# Varying an antibody against a carboxymuconolactone decarboxylase-like domain

Target, a carboxymuconolactone decarboxylase-like domain-containing protein: MSDIVKEFNDYRAKMNDKILADNNKIVKRIFNLDTNAFQAGALDKKTKELLGLVASTVLRCDDCVKYHLEASYNEGITKEEISEALGIATLVGGTIVIPHLRRAHEYWDAIEHHNSQG

Starting antibody Fv: VH: EVQLVQSGAEVKEPGSSVKVSCKASGGSFSDYAFSWVRQAPGQGLEWMGVIIVIYGVPNYAQKFQGRVTITADESTTTVYMELSSLRSDDTALYYCARLYETDDDDNPGNLFFDPWGQGTLVTVSS VL: AIRMTQSPSSLSASVGDRVTITCRASQSILFFVNWYQQKPGKAPKVLIYGADILESGVPSRFSGSGSGTDFTLTISRLQPEDFATYYCQQTKDRPYSFGGGTKVEIK

Modelled complex:
């Protein structure tokens, strides 16, 4: 079984370097905003990552969901907390979210497996 | 122009606490975030934590979680760092610094520390 | 936490030499790297932010480069006043960790 977490992280890192090497000012500003927005402020980092997860799931951005799932795992967010957050996203987005919900659960299991090996 | 002036050097016993002050002058204090960074003798810089003044919410490096408290007092424009359960390896020069976010047209949103206070030497006798 | 590995830990060079200091991050930090100069008895002073942007008032002999995990500070023509210790710092994620420092000694 391939390590889909490693594959995604390697791809994301490689392609982020490529798009930032373009020196596109709009793109760099979005990365600055993204990095700054997800630091703890009035809301802690755990809460912000769950907000990103829910929003990404409603928008059906599978790569965004993968990112926020791993960021949530790294913040100590539990499977139970993830399931509840994904439930809210599914309620808000309706049945069109369900295919993305299936992929989200698959990726969470992959994250747990990936981290149990090291 | 923002300036940071810290309280004077302290000598402490193991197991005690120290509270270092950092008085900010100039600018708009409640718009800023402040960090504490320490430097053991002959060693490098170690980030301890940050406080965002308007939110009053500190965030600490895990190494110091449970021992450090960072607070801000808007009425005196002063940031504080208190470190408890002191050990000899807490002997260091403690800096406060403003976490500055750039707002220039070409390169907005970048973070760095500017300015820094002069540092406060805390010596923990063994 | 993101670890910043800085090398070398010290170096000696002559006035006019080109000096290169490197920093490696334990994971991608995109371009979120700062470089500071610290002279003995003084607080650090920012030289470069965002990997390659020179702060106002910093001499043009200082330059930064790199992205992802590997970053470089270069001093193109070392001057006597450049005797100092240099630190990289990442601001991608808290804790905003520093490299171990590079002490530059002028021969």
């Amino acid at each position: 079984m391939s390590d889909i977490v490693k594959e995604f992280n390697d791809y994301r890192a490689k392609m982020n370097d490529k798009i930032l090497a373009d020196n596109n000012k709009i793109v760099k500003r979005i990365f600055n905003l993204d990095t700054n927005a997800f630091q703890a402020g009035a809301l802690d980092k755990k809460t912000k990552e769950l907000l990103g997860l829910v929003a990404s799931t409603v928008l059906r951005c599978d790569d965004c969901v993968k990112y926020h799932l791993e960021a949530s795992y790294n913040e100590g967010i539990t499977k139970e907390e993830i399931s509840e957050a994904l439930g809210i996203a599914t309620l808000v987005g309706g049945t069109i979210v369900i295919p993305h919900l299936r992929r989200a659960h698959e990726y969470w299991d992959a994250i747990e497996h990936h981290n149990s090996q090291g | 122009e923002v300036q940071l002036v810290q309280s004077g050097a302290e000598v402490k016993e193991p197991g005690s606490s120290v509270k270092v002050s950092c008085k900010a002058s100039g600018g708009s204090f409640s718009d800023y975030a402040f960090s504490w960074v320490r430097q053991a003798p002959g060693q490098g810089l170690e980030w301890m934590g940050v406080i965002i003044v308007i939110y009053g919410v500190p965030n600490y490096a895990q190494k110091f979680q449970g021992r450090v408290t960072i607070t801000a007092d808007e009425s005196t424009t002063t940031v504080y760092m208190e470190l408890s359960s002191l050990r000899s390896d807490d002997t260091a020069l403690y800096y406060c610094a403003r976490l500055y976010e750039t707002d220039d047209d070409d390169n907005p949103g970048n973070l760095f520390f500017d300015p820094w206070g002069q540092g406060t030497l805390v010596t923990v006798s063994s | 936490a993101i670890r910043m590995t800085q090398s070398p830990s010290s170096l000696s060079a002559s006035v006019g030499d080109r000096v290169t200091i490197t920093c490696r991050a334990s994971q991608s930090i995109l371009f979120f790297v700062n470089w500071y100069q610290q002279k003995p008895g003084k607080a650090p002073k920012v030289l470069i932010y965002g990997a390659d942007i020179l702060e106002s008032g910093v001499p043009s002999r200082f330059s930064g480069s790199g992205s992802g995990t590997d970053f470089t500070l270069t001093i193109s023509r070392l001057q006597p006043e450049d005797f100092a210790t240099y630190y990289c710092q990442q601001t991608k994620d808290r804790p905003y960790s520093f490299g171990g420092g590079t002490k530059v000694e002028i021969k």

The target site was largely helical, stretching from Arg12 to Asn36 and on through the Gln39–Ala42 loop to Lys45. Light CDR-L1 and heavy CDR-H3 lay against the helical part, while light CDR-L3 and heavy CDR-H2 met the loop.

Nothing here was made or tested; all structures and outcomes were computed. Each variant was compared with the template, the best design so far. Numbering is sequential along each chain.

## Heavy glycine 109 to valine

The backbone of heavy Gly109, in CDR-H3, hydrogen-bonded to target Asn36. Once valine was in the sequence, predicted affinity was far lower. No reliable pose emerged, perhaps because a branched side chain could not fit glycine's space or backbone shape.

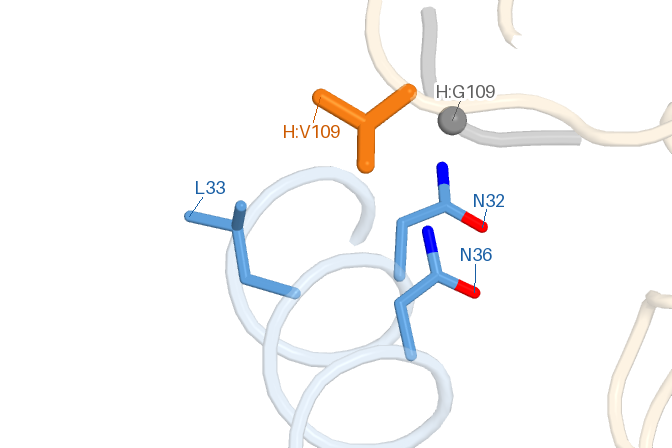
Heavy glycine 109 to valine near target Asn32, Leu33 and Asn36, with old side chains gray, new ones orange and target residues blue. These views use one predicted model apiece and draw its polar contacts as dashes; the description keeps to bonds found in a majority of the models.

## Heavy tyrosine 32 to serine, light serine 28 to tyrosine

Heavy Tyr32 had no steady target contact, and light Ser28, in CDR-L1, grazed target Asp17. The variant bearing both mutations was predicted to engage the target more tightly and became the template. Heavy Ser32 remained uninvolved, but light Tyr28 packed against target Ala13, Asn16 and Asp17 and hydrogen-bonded to Asp17's side chain and backbone, making it the likelier contributor.

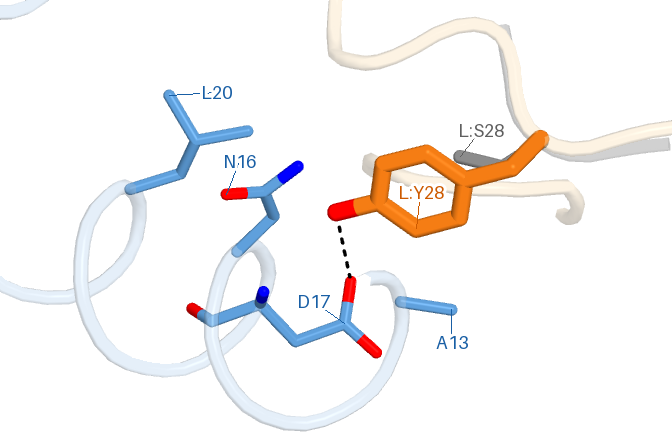
Light serine 28 to tyrosine near target Ala13, Asn16, Asp17 and Leu20.

## Light phenylalanine 31 to tryptophan

Light Phe31 nestled among target Leu20, Lys28, Phe31 and Asn32. Carrying tryptophan, the antibody was expected to attach far less firmly. It had no dependable pose, suggesting that the larger ring overfilled this niche.

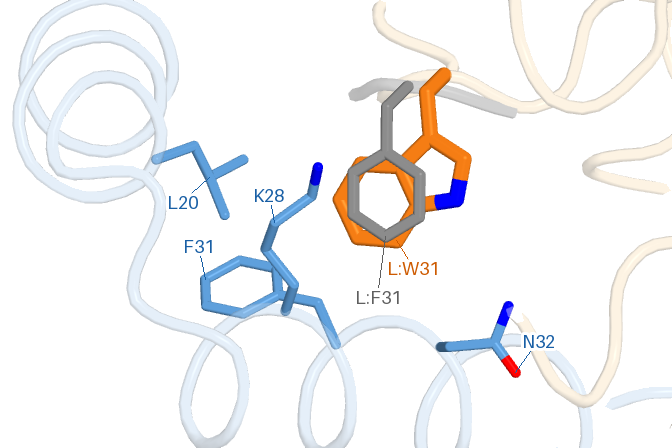
Light phenylalanine 31 to tryptophan near target Leu20, Lys28, Phe31 and Asn32.

## Heavy glutamate 101 to proline, light lysine 92 to alanine

Heavy Glu101 brushed target Asn36, and light Lys92 made a backbone hydrogen bond to target Gln39. The mutations left a much weaker predicted binder, without a trustworthy pose. Proline may have distorted CDR-H3, but neither mutation was tried alone.

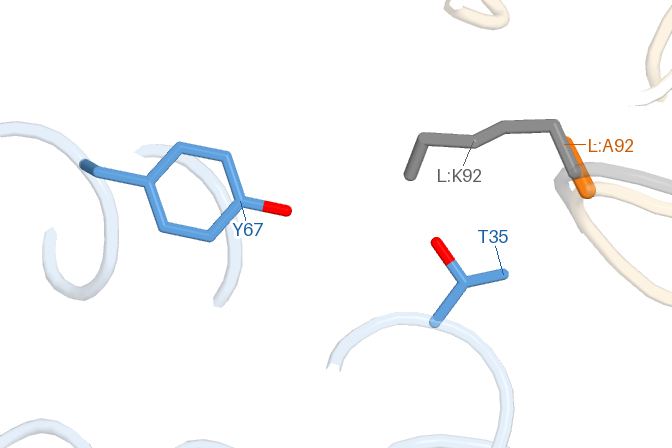
Light lysine 92 to alanine near target Thr35 and Tyr67.

## Heavy asparagine 110 to tyrosine

Heavy Asn110 only just reached target Asn32. Tyrosine appeared to improve binding in the prediction and joined the template. Its ring packed against Asn32, probably covering more surface than the short amide had.

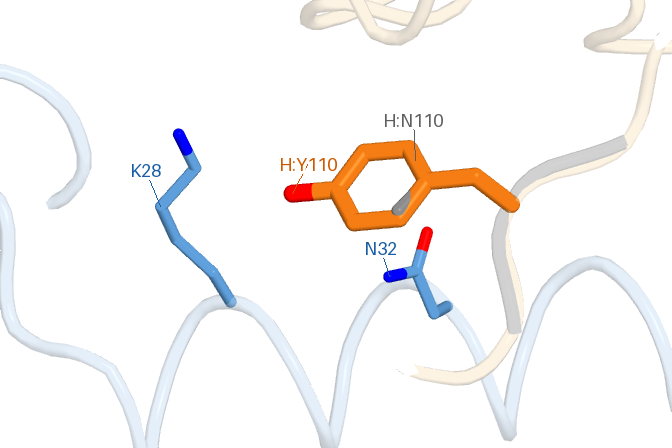
Heavy asparagine 110 to tyrosine near target Lys28 and Asn32.

## Light arginine 94 to phenylalanine

Light Arg94, in CDR-L3, hydrogen-bonded to the backbone of target Ala40. Once phenylalanine was in place, predicted affinity rose, and the mutation was kept. The ring lay against target Gln39 and Ala40. This packing apparently outweighed losing both the arginine's bond and that of light Lys92 to Gln39.

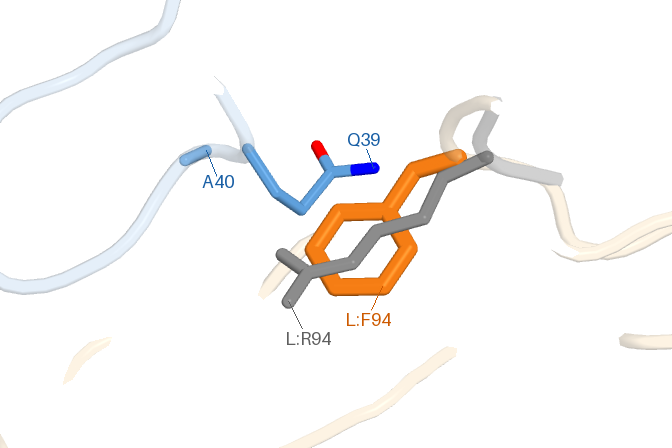
Light arginine 94 to phenylalanine near target Gln39 and Ala40.

## Light aspartate 93 to threonine

Light Asp93 hydrogen-bonded to target Gln39 and formed a salt bridge with Lys45, while lying near the like-charged Glu75. The variant bearing threonine was predicted to engage about as tightly as the template, which stayed unchanged. Threonine hardly reached Gln39 or Lys45, so relief from repulsion may have offset the lost bonds.

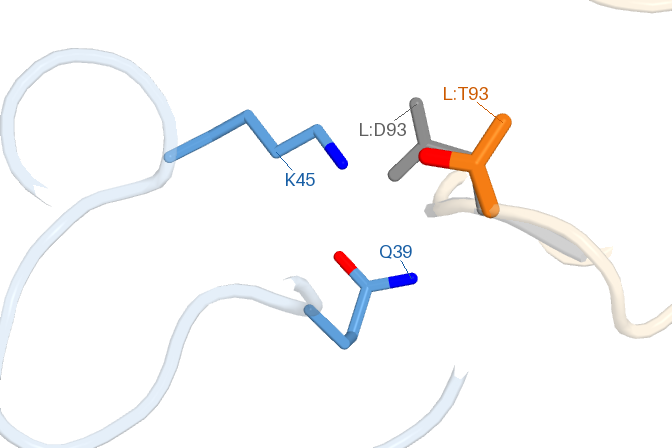
Light aspartate 93 to threonine near target Gln39 and Lys45.

## Heavy proline 108 to tyrosine, light tyrosine 96 to glycine

Heavy Pro108 rested on target Arg29 and made a backbone hydrogen bond to Asn32; light Tyr96 skimmed target Gln39. Carrying both mutations, the antibody was expected to attach less firmly. Heavy Tyr108 kept the proline's contacts, light Gly96 had no steady ones, and neighboring contacts were reshuffled. Either mutation could have loosened its loop.

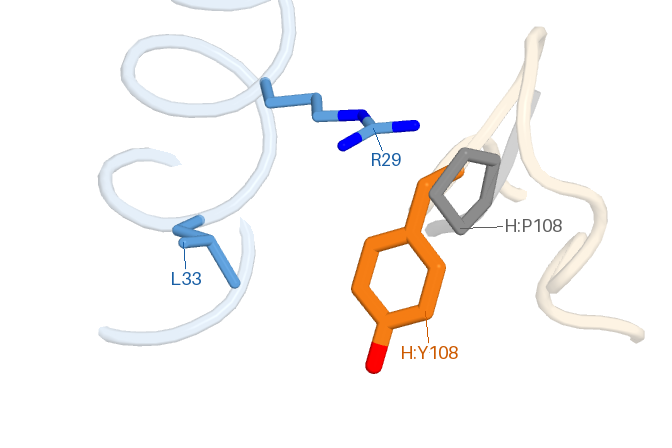
Heavy proline 108 to tyrosine near target Arg29 and Leu33.

## Light leucine 30 to lysine, light phenylalanine 32 to isoleucine

Light Leu30 packed against target Asn16, Leu20 and Phe31, and light Phe32 against target Asn32 and Thr35. The pair left a far weaker predicted binder. Light Lys30 gained hydrogen bonds and a salt bridge to target Asp34 but left Asn16 and Leu20. Light Ile32 kept only Thr35, and light Tyr28 lost part of its hold on Asp17. The new polar contacts probably could not repay the lost packing.

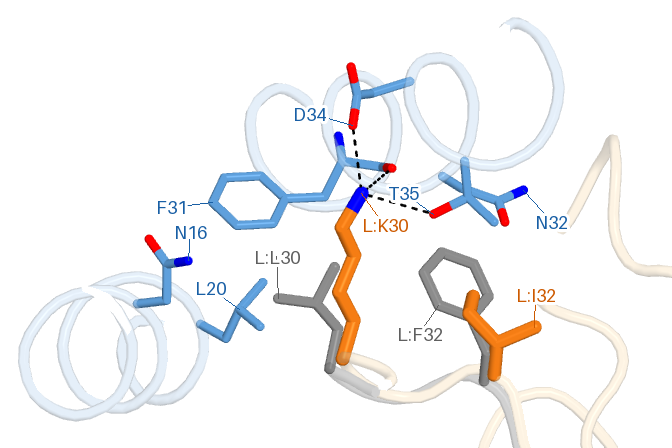
Light leucine 30 to lysine and phenylalanine 32 to isoleucine near target Asn16, Leu20, Phe31, Asn32, Asp34 and Thr35.

## Heavy aspartate 105 to glutamine

Heavy Asp105 hydrogen-bonded through its backbone to target Arg29. Glutamine appeared to have little effect on predicted binding and was not adopted. The bond survived, presumably because it did not involve the side chain.

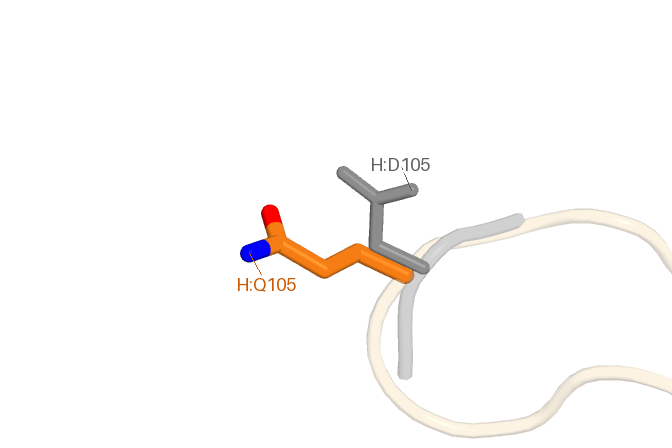
Heavy aspartate 105 to glutamine, with no target residue near enough to draw.

## Heavy tyrosine 55 to asparagine

Heavy Tyr55, in CDR-H2, leaned on target Gly41 and Ala42. Once asparagine was in the sequence, predicted affinity was about the same, and the template kept tyrosine. Asparagine packed only against Ala42, suggesting that the Gly41 contact added little.

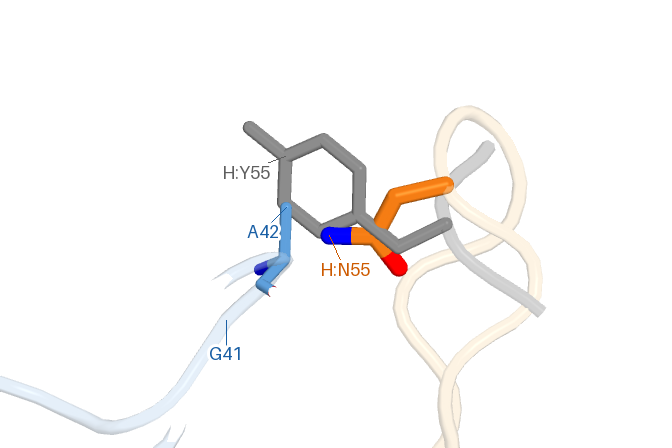
Heavy tyrosine 55 to asparagine near target Gly41 and Ala42.

## Heavy tyrosine 110 to proline, heavy leucine 111 to isoleucine

In this comparison, heavy Tyr110 lightly touched target Lys28 and Asn32, and heavy Leu111 grazed Asn36. The variant bearing both mutations was predicted to engage less tightly than the template. Both new residues made only faint contact. Although hydrogen bonds formed elsewhere, heavy Asp105 and Gly109 lost their backbone bonds to the target, hinting that CDR-H3 had shifted.

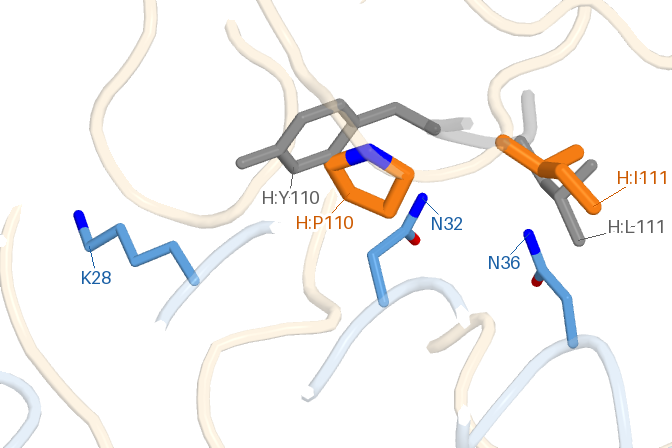
Heavy tyrosine 110 to proline and leucine 111 to isoleucine near target Lys28, Asn32 and Asn36.

## Light leucine 30 to phenylalanine, light phenylalanine 32 to histidine

Light Leu30 still lay on target Asn16, Leu20 and Phe31, and light Phe32 on target Asn32 and Thr35. Carrying both mutations, the antibody was expected to attach more firmly, and it became the template. All these contacts persisted, and light His32 added a hydrogen bond to Thr35. That bond, fuller hydrophobic packing by light Phe30, or both could explain the gain.

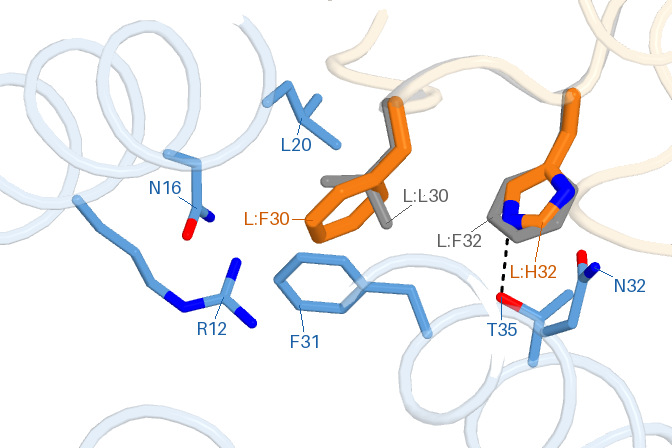
Light leucine 30 to phenylalanine and phenylalanine 32 to histidine near target Arg12, Asn16, Leu20, Phe31, Asn32 and Thr35.

## Light tyrosine 28 to histidine, light phenylalanine 30 to histidine

Light Tyr28 covered target Ala13, Asn16 and Asp17, while light Phe30 covered target Asn16, Leu20 and Phe31. Two histidines left a far weaker predicted binder. Neither packed against Asn16, the bond to Asp17's backbone vanished, and light Phe94 came off target Ala40. The smaller, more polar rings probably filled this surface poorly.

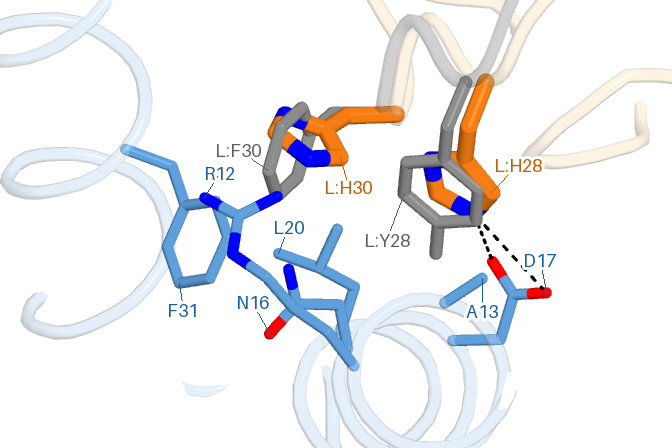
Light tyrosine 28 and phenylalanine 30 to histidine near target Arg12, Ala13, Asn16, Asp17, Leu20 and Phe31.

## Light phenylalanine 94 to glutamine

Light Phe94 packed against target Gln39 and Ala40. Glutamine appeared to impair binding in the prediction. It scarcely reached either residue, although light Lys92 and Tyr96 gained contacts. As with arginine, a flexible polar chain seemed less suitable here than a flat ring.

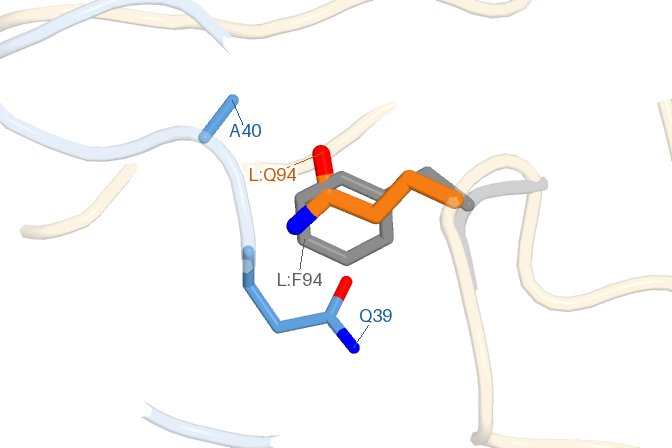
Light phenylalanine 94 to glutamine near target Gln39 and Ala40.

## Light tyrosine 28 to serine

Light Tyr28 packed along target Ala13, Asn16 and Asp17 and hydrogen-bonded to Asp17. Once serine was restored, predicted affinity fell. Only a glancing contact with Asp17 remained. This lone reversion supported tyrosine's role in the earlier paired gain.

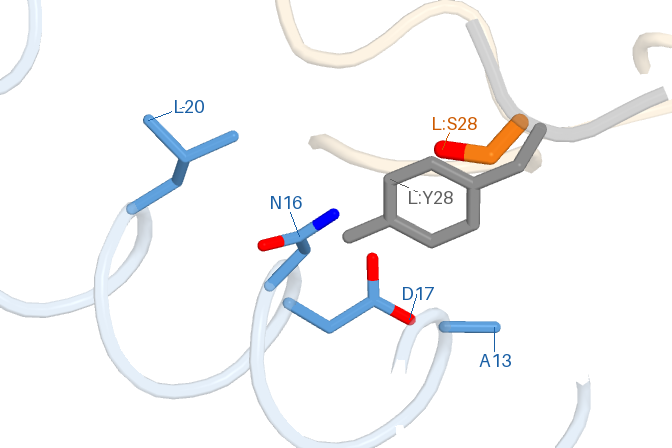
Light tyrosine 28 to serine near target Ala13, Asn16, Asp17 and Leu20.

## The final design and what the target favors

Best design overall: VH: EVQLVQSGAEVKEPGSSVKVSCKASGGSFSDSAFSWVRQAPGQGLEWMGVIIVIYGVPNYAQKFQGRVTITADESTTTVYMELSSLRSDDTALYYCARLYETDDDDNPGYLFFDPWGQGTLVTVSS VL: AIRMTQSPSSLSASVGDRVTITCRASQYIFFHVNWYQQKPGKAPKVLIYGADILESGVPSRFSGSGSGTDFTLTISRLQPEDFATYYCQQTKDFPYSFGGGTKVEIK

It carried heavy Ser32 and Tyr110 with light Tyr28, Phe30, His32 and Phe94, and was predicted to bind far better than the starting antibody.

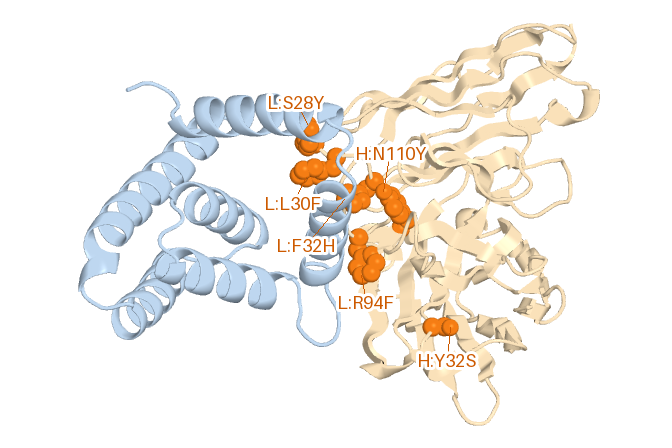
The final complex, with the target pale blue, the antibody pale orange and the mutated side chains as orange spheres.

The predictions favored rings along CDR-L1: tyrosine at light 28 to pack and hydrogen-bond at target Asp17, phenylalanines at light 30 and 31 against target Leu20 and Phe31, and histidine at light 32 beside target Thr35. The choices at 30 and 32 were supported only as a pair. Aromatic packing was also favored at light 94, on target Gln39 and Ala40, and at heavy 110, on target Asn32.

Heavy CDR-H3 contributed backbone hydrogen bonds and a salt bridge from Asp106 to target Lys25, while heavy 55, heavy 105 and light 93 each tolerated a neutral polar replacement. The predictions argued against valine in place of heavy Gly109, tryptophan at light 31, and serine at light 28 or glutamine at light 94. Less certainly, since these came in pairs, they disfavored lysine or histidine at light 30, new prolines in CDR-H3, and the loss of heavy Pro108 or light Tyr96.